# Designing a two-helix minibinder against an archaeal S-adenosylmethionine decarboxylase proenzyme

The chemical problem at this site was its mixture. Strands of the target presented leucines, valines and aromatic rings alongside histidines and threonines, with arginines, lysines and acidic residues among them. A binder therefore had to bury greasy surface without stranding polar groups or setting like charges against each other.

The target was the S-adenosylmethionine decarboxylase proenzyme from a member of the TACK group of archaea, possibly one domain of it. The enzyme family supplies a building block for polyamine synthesis.

Target sequence: MGGEIRIVQLGKHLLVELFGCKPEIIDNEKFLEKILVEGLLEAGSKILGKFFYKFQPQGVTGVIAIAESHLTIHTWPEKGYAALDIFTCGSRMDPWKVYKRIIGEIKPNAAKVLELGRGPLTKPKIVEEILVR

The binder was a 66-residue minibinder, two helices joined by a loop.

Starting binder sequence: SREEKLERVKEAAEEFQEKFMEKFKELLEKYGGDGNYSEEDKKKILEELFEFEEKLVEEVMEVYNS

Predicted structure:
């Protein structure tokens, strides 16, 4: 019998929306940078660089580069809303670990997550999660 | 079909990742490329990157919601 090629998912991409966030938390540039960096390190990522900017009158945008991937965050404190894009490389890091750390720190009322697979051998996988506090 | 829709979403997301990283590299080069950026340049890089990312997310979500 011929061998079957094992399909390996080379990475995951989470498109995350957070709702009902406390404005003071998601307007805090240093806090957001800290929890995102800690979450990535705990998940086993190596951070190559980061750019964060605090907008006036409010709002934070940030990018963290990790090896051949990235994490972004954009916040609208006036709406209690944040958007995150978490892309991870290979099977070494689970972006859901970063997501769970973020949820535990920001404590939104709800979250919507779209999970996508990446790579020539992966099948598409869409997962929604609405987290109601 | 639902399977065909999911394949289109996967393709859109893969394009998202490639386009995003290409744009980020392009902006880094546009504003210096030596690794040192003024606060004004960082603001411009992030503003342009965010606007670009927003369009990419909209494309993926339109396919997903279609």
């Amino acid at each position: 019998m011929g061998g079957e090629i094992r399909i390996v998912q080379l990475g995951k991409h989470l498109l995350v929306e957070l709702f009902g966030c406390k404005p003071e938390i998601i307007d805090n540039e240093k806090f957001l940078e800290k929890i995102l960096v800690e979450g990535l390190l705990e998940a086993g990522s190596k951070i190559l660089g980061k750019f964060f900017y605090k907008f006036q009158p409010q709002g934070v945008t940030g990018v963290i580069a990790i090896a051949e991937s990235h994490l972004t965050i954009h916040t609208w404190p006036e709406k209690g809303y944040a958007a995150l894009d978490i892309f991870t490389c290979g099977s070494r890091m689970d972006p859901w670990k970063v997501y769970k750390r973020i949820i535990g720190e920001i404590k939104p009322n709800a979250a919507k997550v779209l999970e996508l697979g990446r790579g020539p051998l992966t099948k598409p996988k869409i997962v929604e999660e609405i987290l109601v506090r | 079909s639902r399977e065909e829709k999911l394949e289109r979403v996967k393709e859109a997301a893969e394009e998202f990742q490639e386009k995003f990283m290409e744009k980020f590299k392009e902006l880094l080069e546009k504003y210096g490329g030596d690794g040192n950026y003024s606060e004004e340049d960082k603001k411009k890089i992030l503003e342009e990157l965010f606007e670009f990312e927003e369009k990419l997310v909209e494309e993926v979500m339109e396919v997903y919601n279609s």

All structures and outcomes here were computed by a structure prediction model; none has been tested in the laboratory.

The starting design was the first reference. The model gave it no trustworthy placement on the target, so the earliest rounds had no reliable contacts to compare.

## 1. Round 1: I45K + F50Y

The I45K + F50Y variant was predicted to be a weaker binder than the reference, so the starting design was kept. Both positions were in helix 2. I45K replaced a greasy side chain with a charged one, while F50Y kept the ring and added a hydroxyl. Neither version was placed reliably, so contacts could not explain the result. The loss of hydrophobic surface at 45 may have contributed.

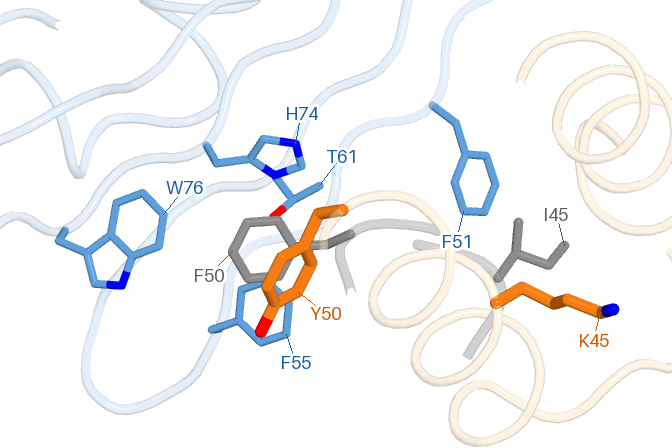
Close-up of F50Y and I45K with target residues F51, F55, T61, H74 and W76; the old side chains are gray, the new ones orange and the target's residues blue. In every panel, a dashed line is a polar contact in that particular model; a bond that most other predictions lack is treated as absent in the text.

## 2. Round 2: F16E + E39V + E53K

Next to the reference, the F16E + E39V + E53K variant was predicted to bind the target worse, and the starting design remained in place. F16E, in helix 1, exchanged an aromatic ring for a negative charge. In helix 2, E39V removed a charge and E53K reversed one. With no dependable placement before or after, the three effects could not be separated, though losing the ring at 16 plausibly cost hydrophobic contact.

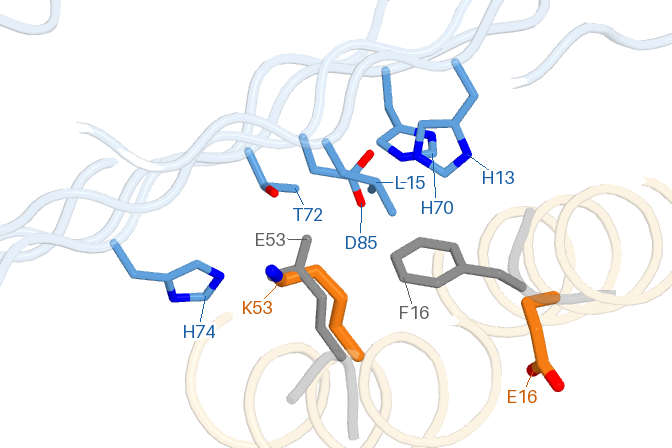
Close-up of E53K and F16E with target residues H13, L15, H70, T72, H74 and D85.

## 3. Round 3: L6N + K42W

L6N + K42W, binder against the target: a predicted regression from the reference, which did not change. L6N put a short polar amide near the start of helix 1, and K42W put a large aromatic ring in helix 2. Neither side chain had a reliable position in either design. Asparagine offers less greasy surface than leucine, which may have mattered, but the tryptophan could equally have been responsible.

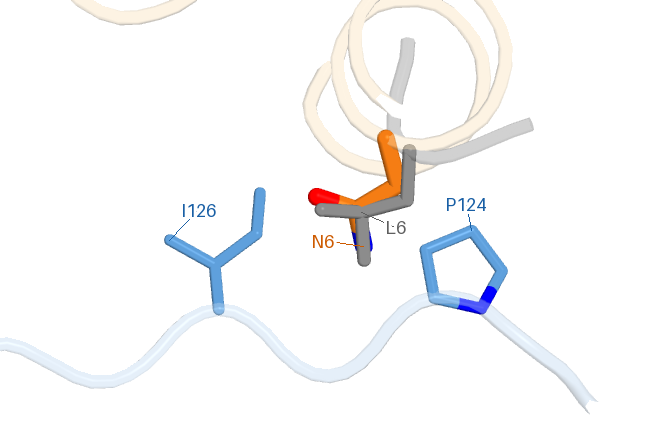
Close-up of L6N with target residues P124 and I126.

## 4. Round 4: K10E + Q17D

The binder carrying K10E + Q17D was predicted to match the reference in binding the target, so it was not carried forward. Both changes were in helix 1. In the variant, E10 lay against the target's R118, while D17 hydrogen-bonded to H70 and touched F87. The reference offered no reliable contacts for comparison. Opposite charges at E10 and R118 looked compatible, yet that pairing brought no predicted gain.

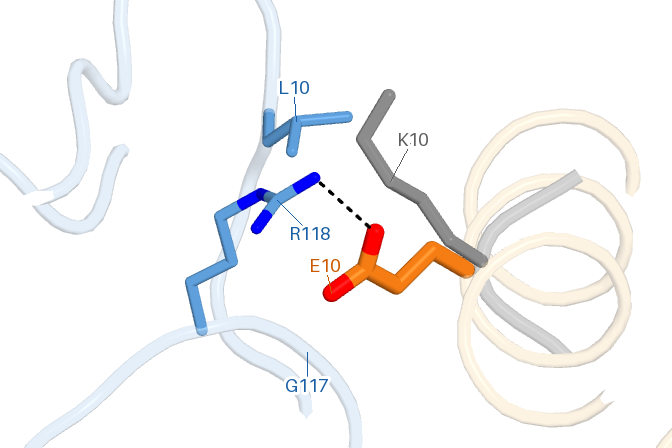
Close-up of K10E with target residues L10, G117 and R118, the old binder laid onto the new pose.

## 5. Round 5: K43R + V60F

The next pair, K43R + V60F, was expected to hurt binding to the target, and the starting design stayed the reference. Both residues were in helix 2. K43R preserved the positive charge, whereas V60F swapped a compact side chain for a bulky ring. Neither was placed with any confidence. The added bulk at 60 was the larger chemical step and may have fitted poorly, but the pair was never split.

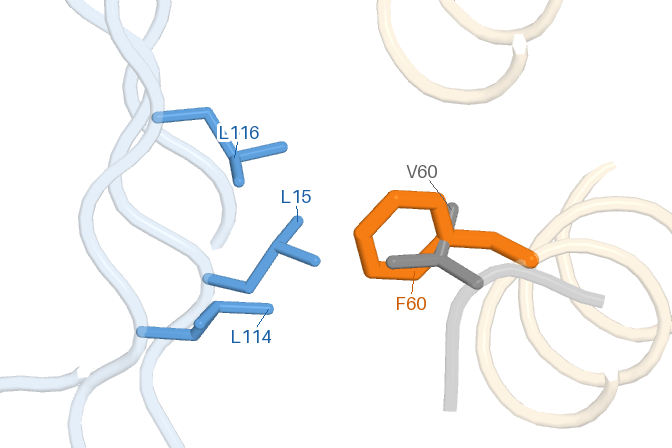
Close-up of V60F with target residues L15, L114 and L116.

## 6. Round 6: K10V

The K10V variant was predicted to be a far stronger binder than the reference, and it became the new reference. This single change, in helix 1, replaced a long charged side chain with a small greasy one. V10 now rested against the target's G117, R118 and P124, where K10 had had no reliable contacts. A compact, uncharged side chain probably suited this surface better than lysine, whose charge matches that of R118.

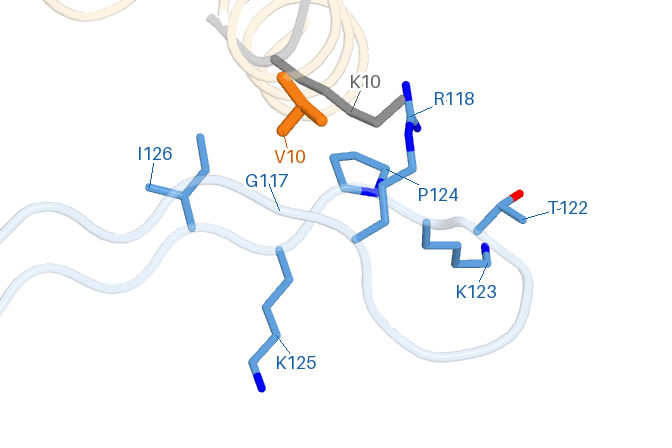
Close-up of K10V with target residues G117, R118, T122, K123, P124, K125 and I126.

## 7. Round 7: L6I + V10F + Q17D

Next to the reference, the L6I + V10F + Q17D variant was predicted to bind the target far worse, and the round 6 design was retained. All three changes were in helix 1. Before them, L6 touched the target's P124 and I126, V10 touched G117, R118 and P124, and Q17 hydrogen-bonded to H70 and the backbone of E68 while resting on F87. Afterwards none of these positions was reliably placed. Phenylalanine may have been too large at 10, though a round of three joint changes cannot isolate it.

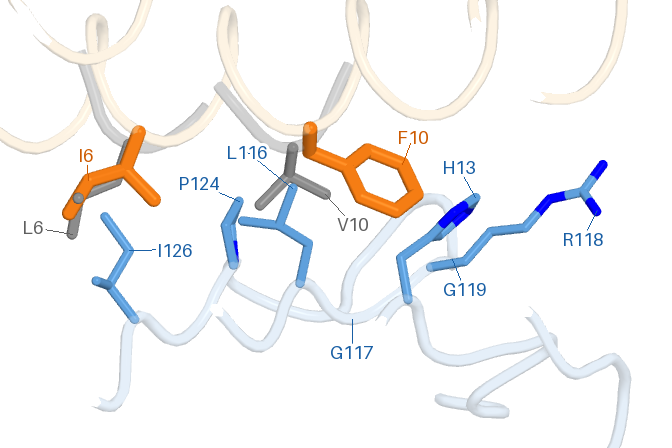
Close-up of V10F and L6I with target residues H13, L116, G117, R118, G119, P124 and I126.

## 8. Round 8: L6E

L6E, binder against the target: a predicted improvement on the reference, and it was carried forward. At the start of helix 1, E6 touched the same two target residues as L6 had, P124 and I126. The contact list therefore did not explain the gain. One possibility is that glutamate's carbon chain kept the contact while its charged end stayed in water.

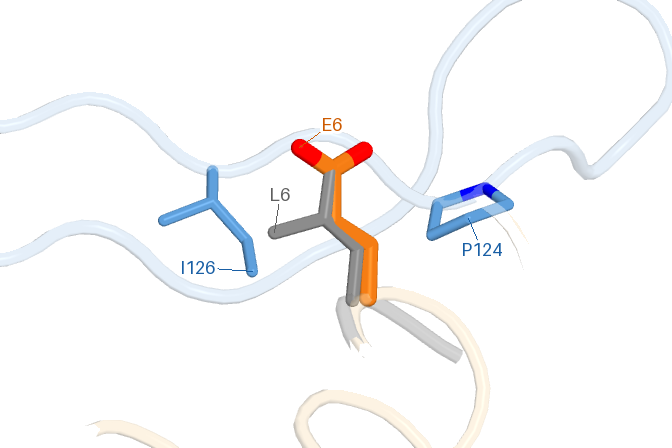
Close-up of L6E with target residues P124 and I126.

## 9. Round 9: E53D

The binder carrying E53D was predicted to underperform the reference by a wide margin, so E53 was kept. In helix 2, E53 had hydrogen-bonded to the target's T72 and lain against it, despite the like charge of D85 nearby. D53 hydrogen-bonded to H74 instead, still close to D85. Elsewhere, Y64 gained contact with I126 and V10 lost it. Aspartate is one carbon shorter, which probably cost the contact with T72.

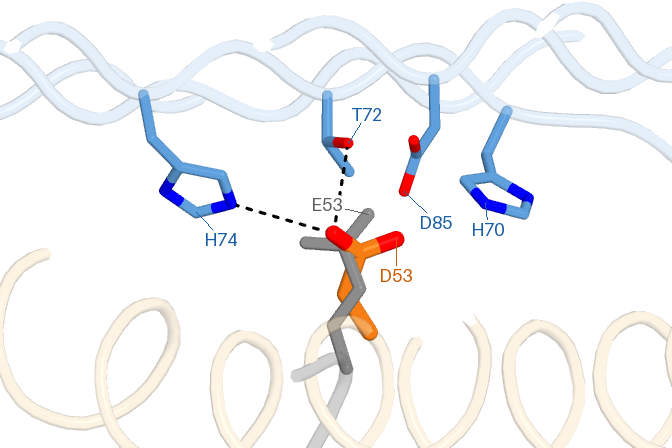
Close-up of E53D with target residues H70, T72, H74 and D85.

## 10. Round 10: F20Q

F20Q, in helix 1, was the next change, and it was predicted to hurt binding to the target. The reference was unchanged. F20 had covered the target's V63, H70 and T72; Q20 reached only H70. A polar amide was probably a poor substitute for an aromatic ring beside V63.

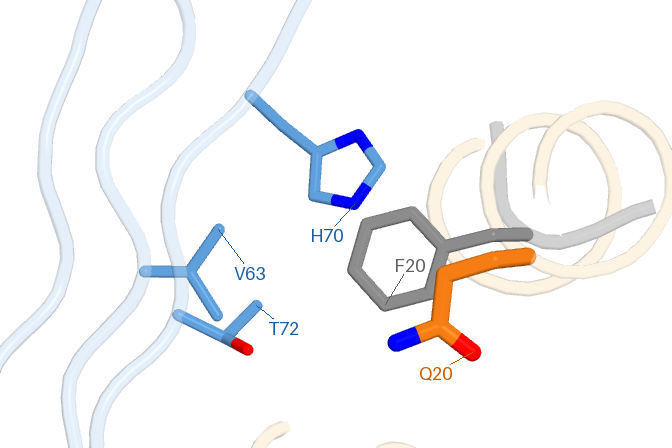
Close-up of F20Q with target residues V63, H70 and T72.

## 11. Round 11: E6D + M61K + Y64F

The E6D + M61K + Y64F variant was predicted to be a far weaker binder than the reference, which was kept. E6 had touched the target's P124 and I126 from helix 1. In helix 2, M61 had rested on L114, and Y64 had touched L114 and hydrogen-bonded to E128. None of the replacements was reliably placed. A lysine charge facing L114 and the missing tyrosine hydroxyl are both plausible costs, but the round could not apportion them.

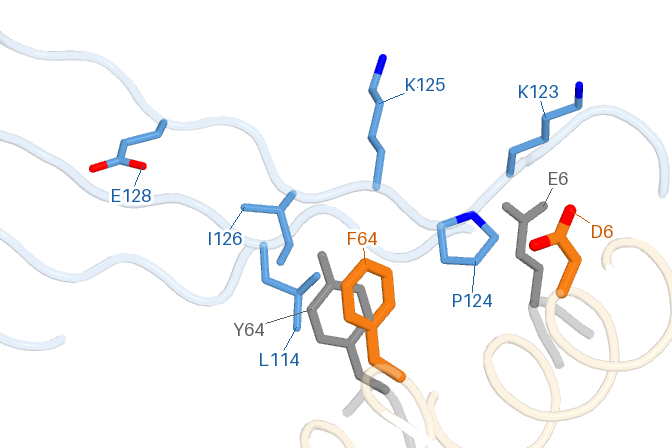
Close-up of Y64F and E6D with target residues L114, K123, P124, K125, I126 and E128.

## 12. Round 12: L46F

Next to the reference, the L46F variant was predicted to bind the target far worse, and L46 stayed. This helix 2 leucine had been surrounded by the target's F51, F52, Y53, T61, G62 and V63. With F46, the model no longer gave a dependable placement. The larger, rigid ring probably did not fit where leucine had.

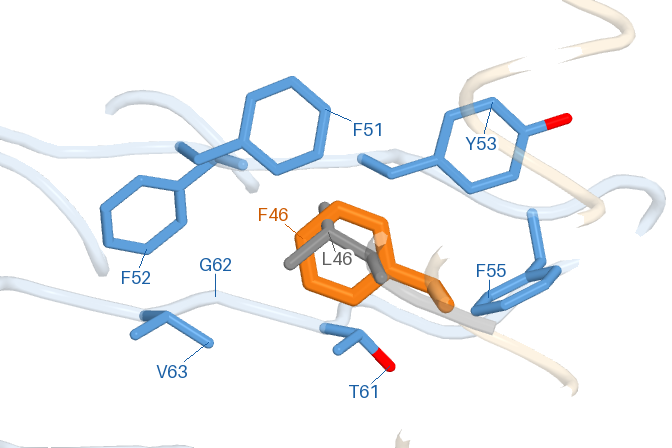
Close-up of L46F with target residues F51, F52, Y53, F55, T61, G62 and V63.

## 13. Round 13: V10A + K23Y

V10A + K23Y, binder against the target: a predicted regression from the reference, which stood. In helix 1, A10 kept contact with the target's G117 and R118 but lost P124 and I126. Position 23 had no lasting target contact before or after. Q17 gained S69, while E6 and V9 lost I126 and Y64 lost its hydrogen bond to E128. Alanine was probably too small to fill valine's place, although K23Y was not tested apart.

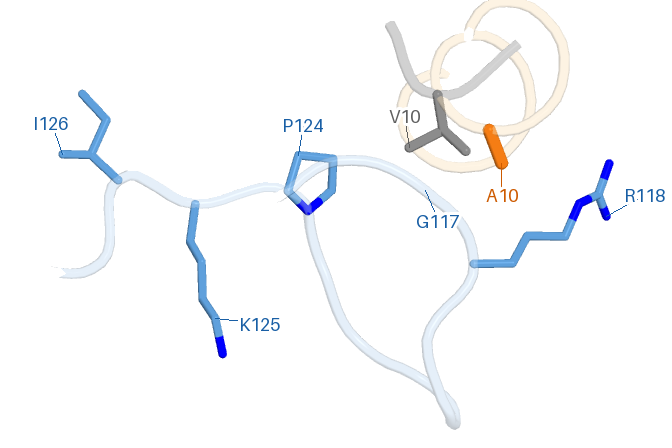
Close-up of V10A with target residues G117, R118, P124, K125 and I126.

## 14. Round 14: A13S + E54M

The binder carrying A13S + E54M was predicted to outperform the reference and replaced it. In helix 1, A13 had touched the target's L116; S13 kept that contact and added a hydrogen bond to the target's H13. In helix 2, neither E54 nor M54 held a lasting contact. The serine hydroxyl offers a plausible reason for the gain, but the two changes were not separated.

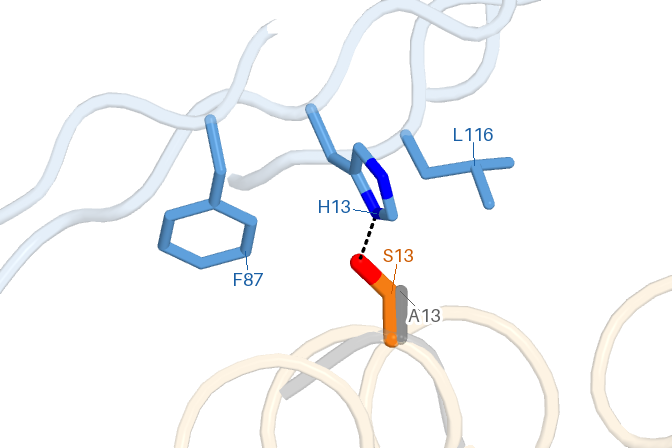
Close-up of A13S with target residues H13, F87 and L116.

## 15. Round 15: L49H

L49H, in helix 2, came next and was predicted to hurt binding to the target, leaving the reference as it was. L49 had rested on the target's V63, and H49 held no lasting contact. E18 gained a salt bridge with the target's R6, which evidently did not compensate in the prediction. Histidine is more polar than leucine and so probably a weaker partner for valine.

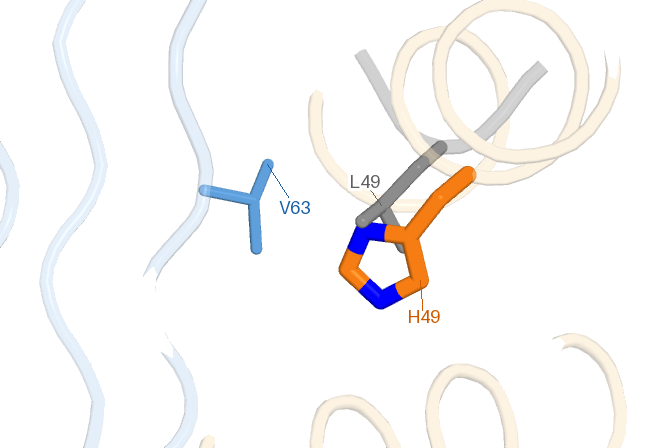
Close-up of L49H with target residue V63.

## 16. Round 16: L28E + F50H + Y64F

The L28E + F50H + Y64F variant was predicted to be a far weaker binder than the reference, so all three original residues stayed. L28 had touched the target's F51 from helix 1. In helix 2, F50 had rested on H74 and W76, and Y64 had touched L114 and hydrogen-bonded to E128. None of the new side chains was reliably placed. Putting a charge beside F51 may have been costly, but the three changes could not be told apart.

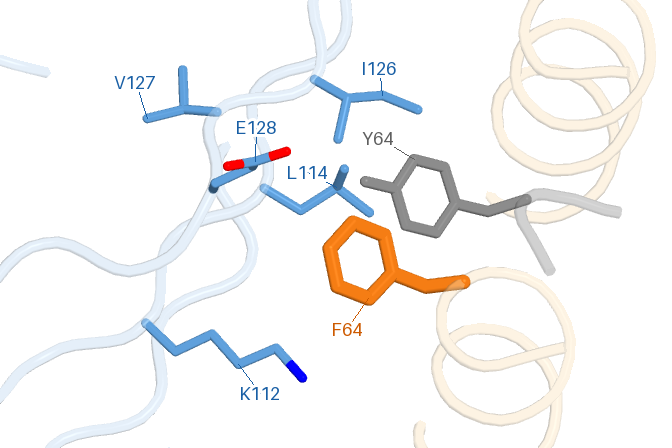
Close-up of Y64F with target residues K112, L114, I126, V127 and E128.

## 17. Round 17: Q17E + F24L + L28Q

Next to the reference, the Q17E + F24L + L28Q variant was predicted to bind the target better, and it became the new reference. All three changes were in helix 1. E17 kept the hydrogen bond to the target's H70 and the contact with F87, gained V8, and gave up the bond to the backbone of E68. L24 met V63 and A65 only lightly, where F24 had rested on V63. Q28 still touched F51. Nearby, E14 gained a salt bridge with R6 and contacts with V8 and Q9. That new charge pairing may have helped, but no single change can take the credit.

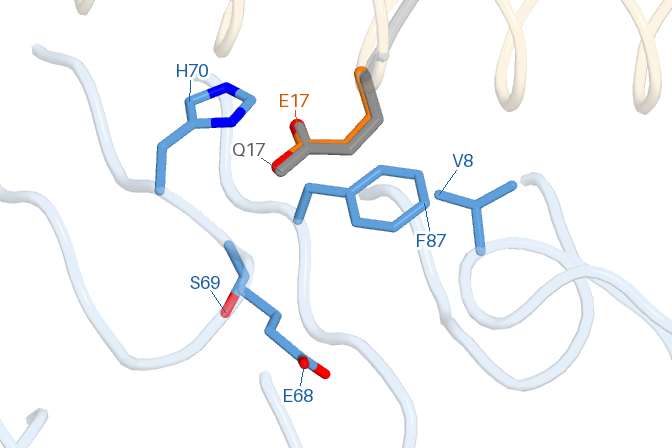
Close-up of Q17E with target residues V8, E68, S69, H70 and F87.

## 18. Round 18: E17H + E53D + M61L

E17H + E53D + M61L, binder against the target: a large predicted regression from the reference, which was retained. H17 hydrogen-bonded to the backbone of the target's E68 and touched F87 and C89, losing V8 and H70. D53 kept its hydrogen bonds to T72 and H74 but no longer lay against T72, and L61 moved from L114 to L15. F16 and M21 gained H70, and S13 gained contact with H13, while E14 lost R6, V8 and Q9. The shorter D53 probably contributed, given its effect alone in round 9, but the other two changes remain entangled with it.

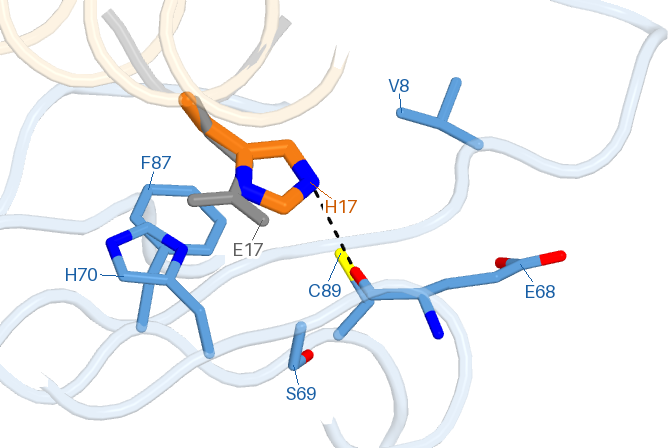
Close-up of E17H with target residues V8, E68, S69, H70, F87 and C89.

## 19. Round 19: K43Y

The binder carrying K43Y was predicted to underperform the reference, which again remained unchanged. In helix 2, both K43 and Y43 rested on the target's Y53 and F55, so the direct contacts did not explain the result. The one loss was elsewhere: E47 no longer touched F55. The bulkier tyrosine may have disturbed its neighbor.

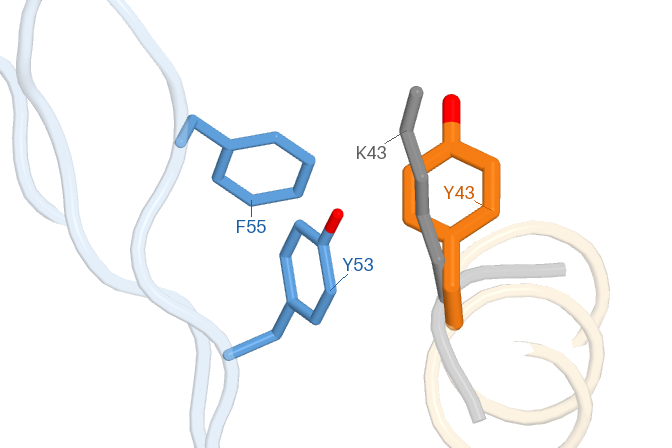
Close-up of K43Y with target residues Y53 and F55.

## The best design

The best predicted design was the round 17 variant. It carried L6E, K10V, A13S, Q17E, F24L, L28Q and E54M, and was predicted to be far better than the start, with a confidently placed interface.

Final binder sequence: SREEKEERVVEASEEFEEKFMEKLKELQEKYGGDGNYSEEDKKKILEELFEFEMKLVEEVMEVYNS

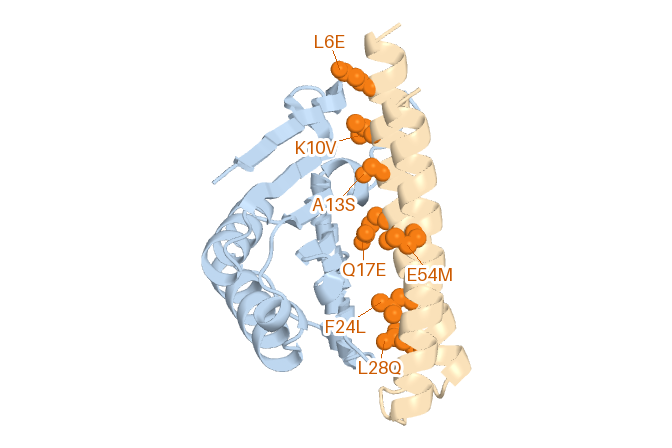
The whole final complex, with the target in pale blue, the binder in pale orange and the side chains that differ from the start as orange spheres.

## What this target wants from a binder

The predictions favored a greasy core with selective polar contacts. L46, set among the target's F51, F52, Y53, T61 and V63, needed to stay leucine; phenylalanine alone was heavily penalized. F20 and L49 both met V63, and polar replacements at either were predicted to weaken binding. F50, against H74 and W76, is best left as phenylalanine, though its changes were tested only in company.

Position 10, facing G117, R118, P124 and I126, favored valine. Lysine was far worse and glutamate, tested with Q17D, brought no gain over it. Alanine and phenylalanine also lost ground, but in combinations.

Polar positions needed the right length as well as the right charge. E53 served T72 and H74, and shortening it to aspartate was costly even alone. E6 was preferred to leucine beside P124 and I126. S13 and E17 appeared in improved combinations, making hydrogen bonds to H13 and H70 respectively. E7, E14 and E18 formed salt bridges with R6 or R118 in the final model, but were never varied, so their importance is inferred.

The predictions advise against enlarging L46, shortening E53 or placing polar groups against V63. Keeping M61 against L114 and Y64 near E128 is also prudent, with less certainty, because every change there came with others.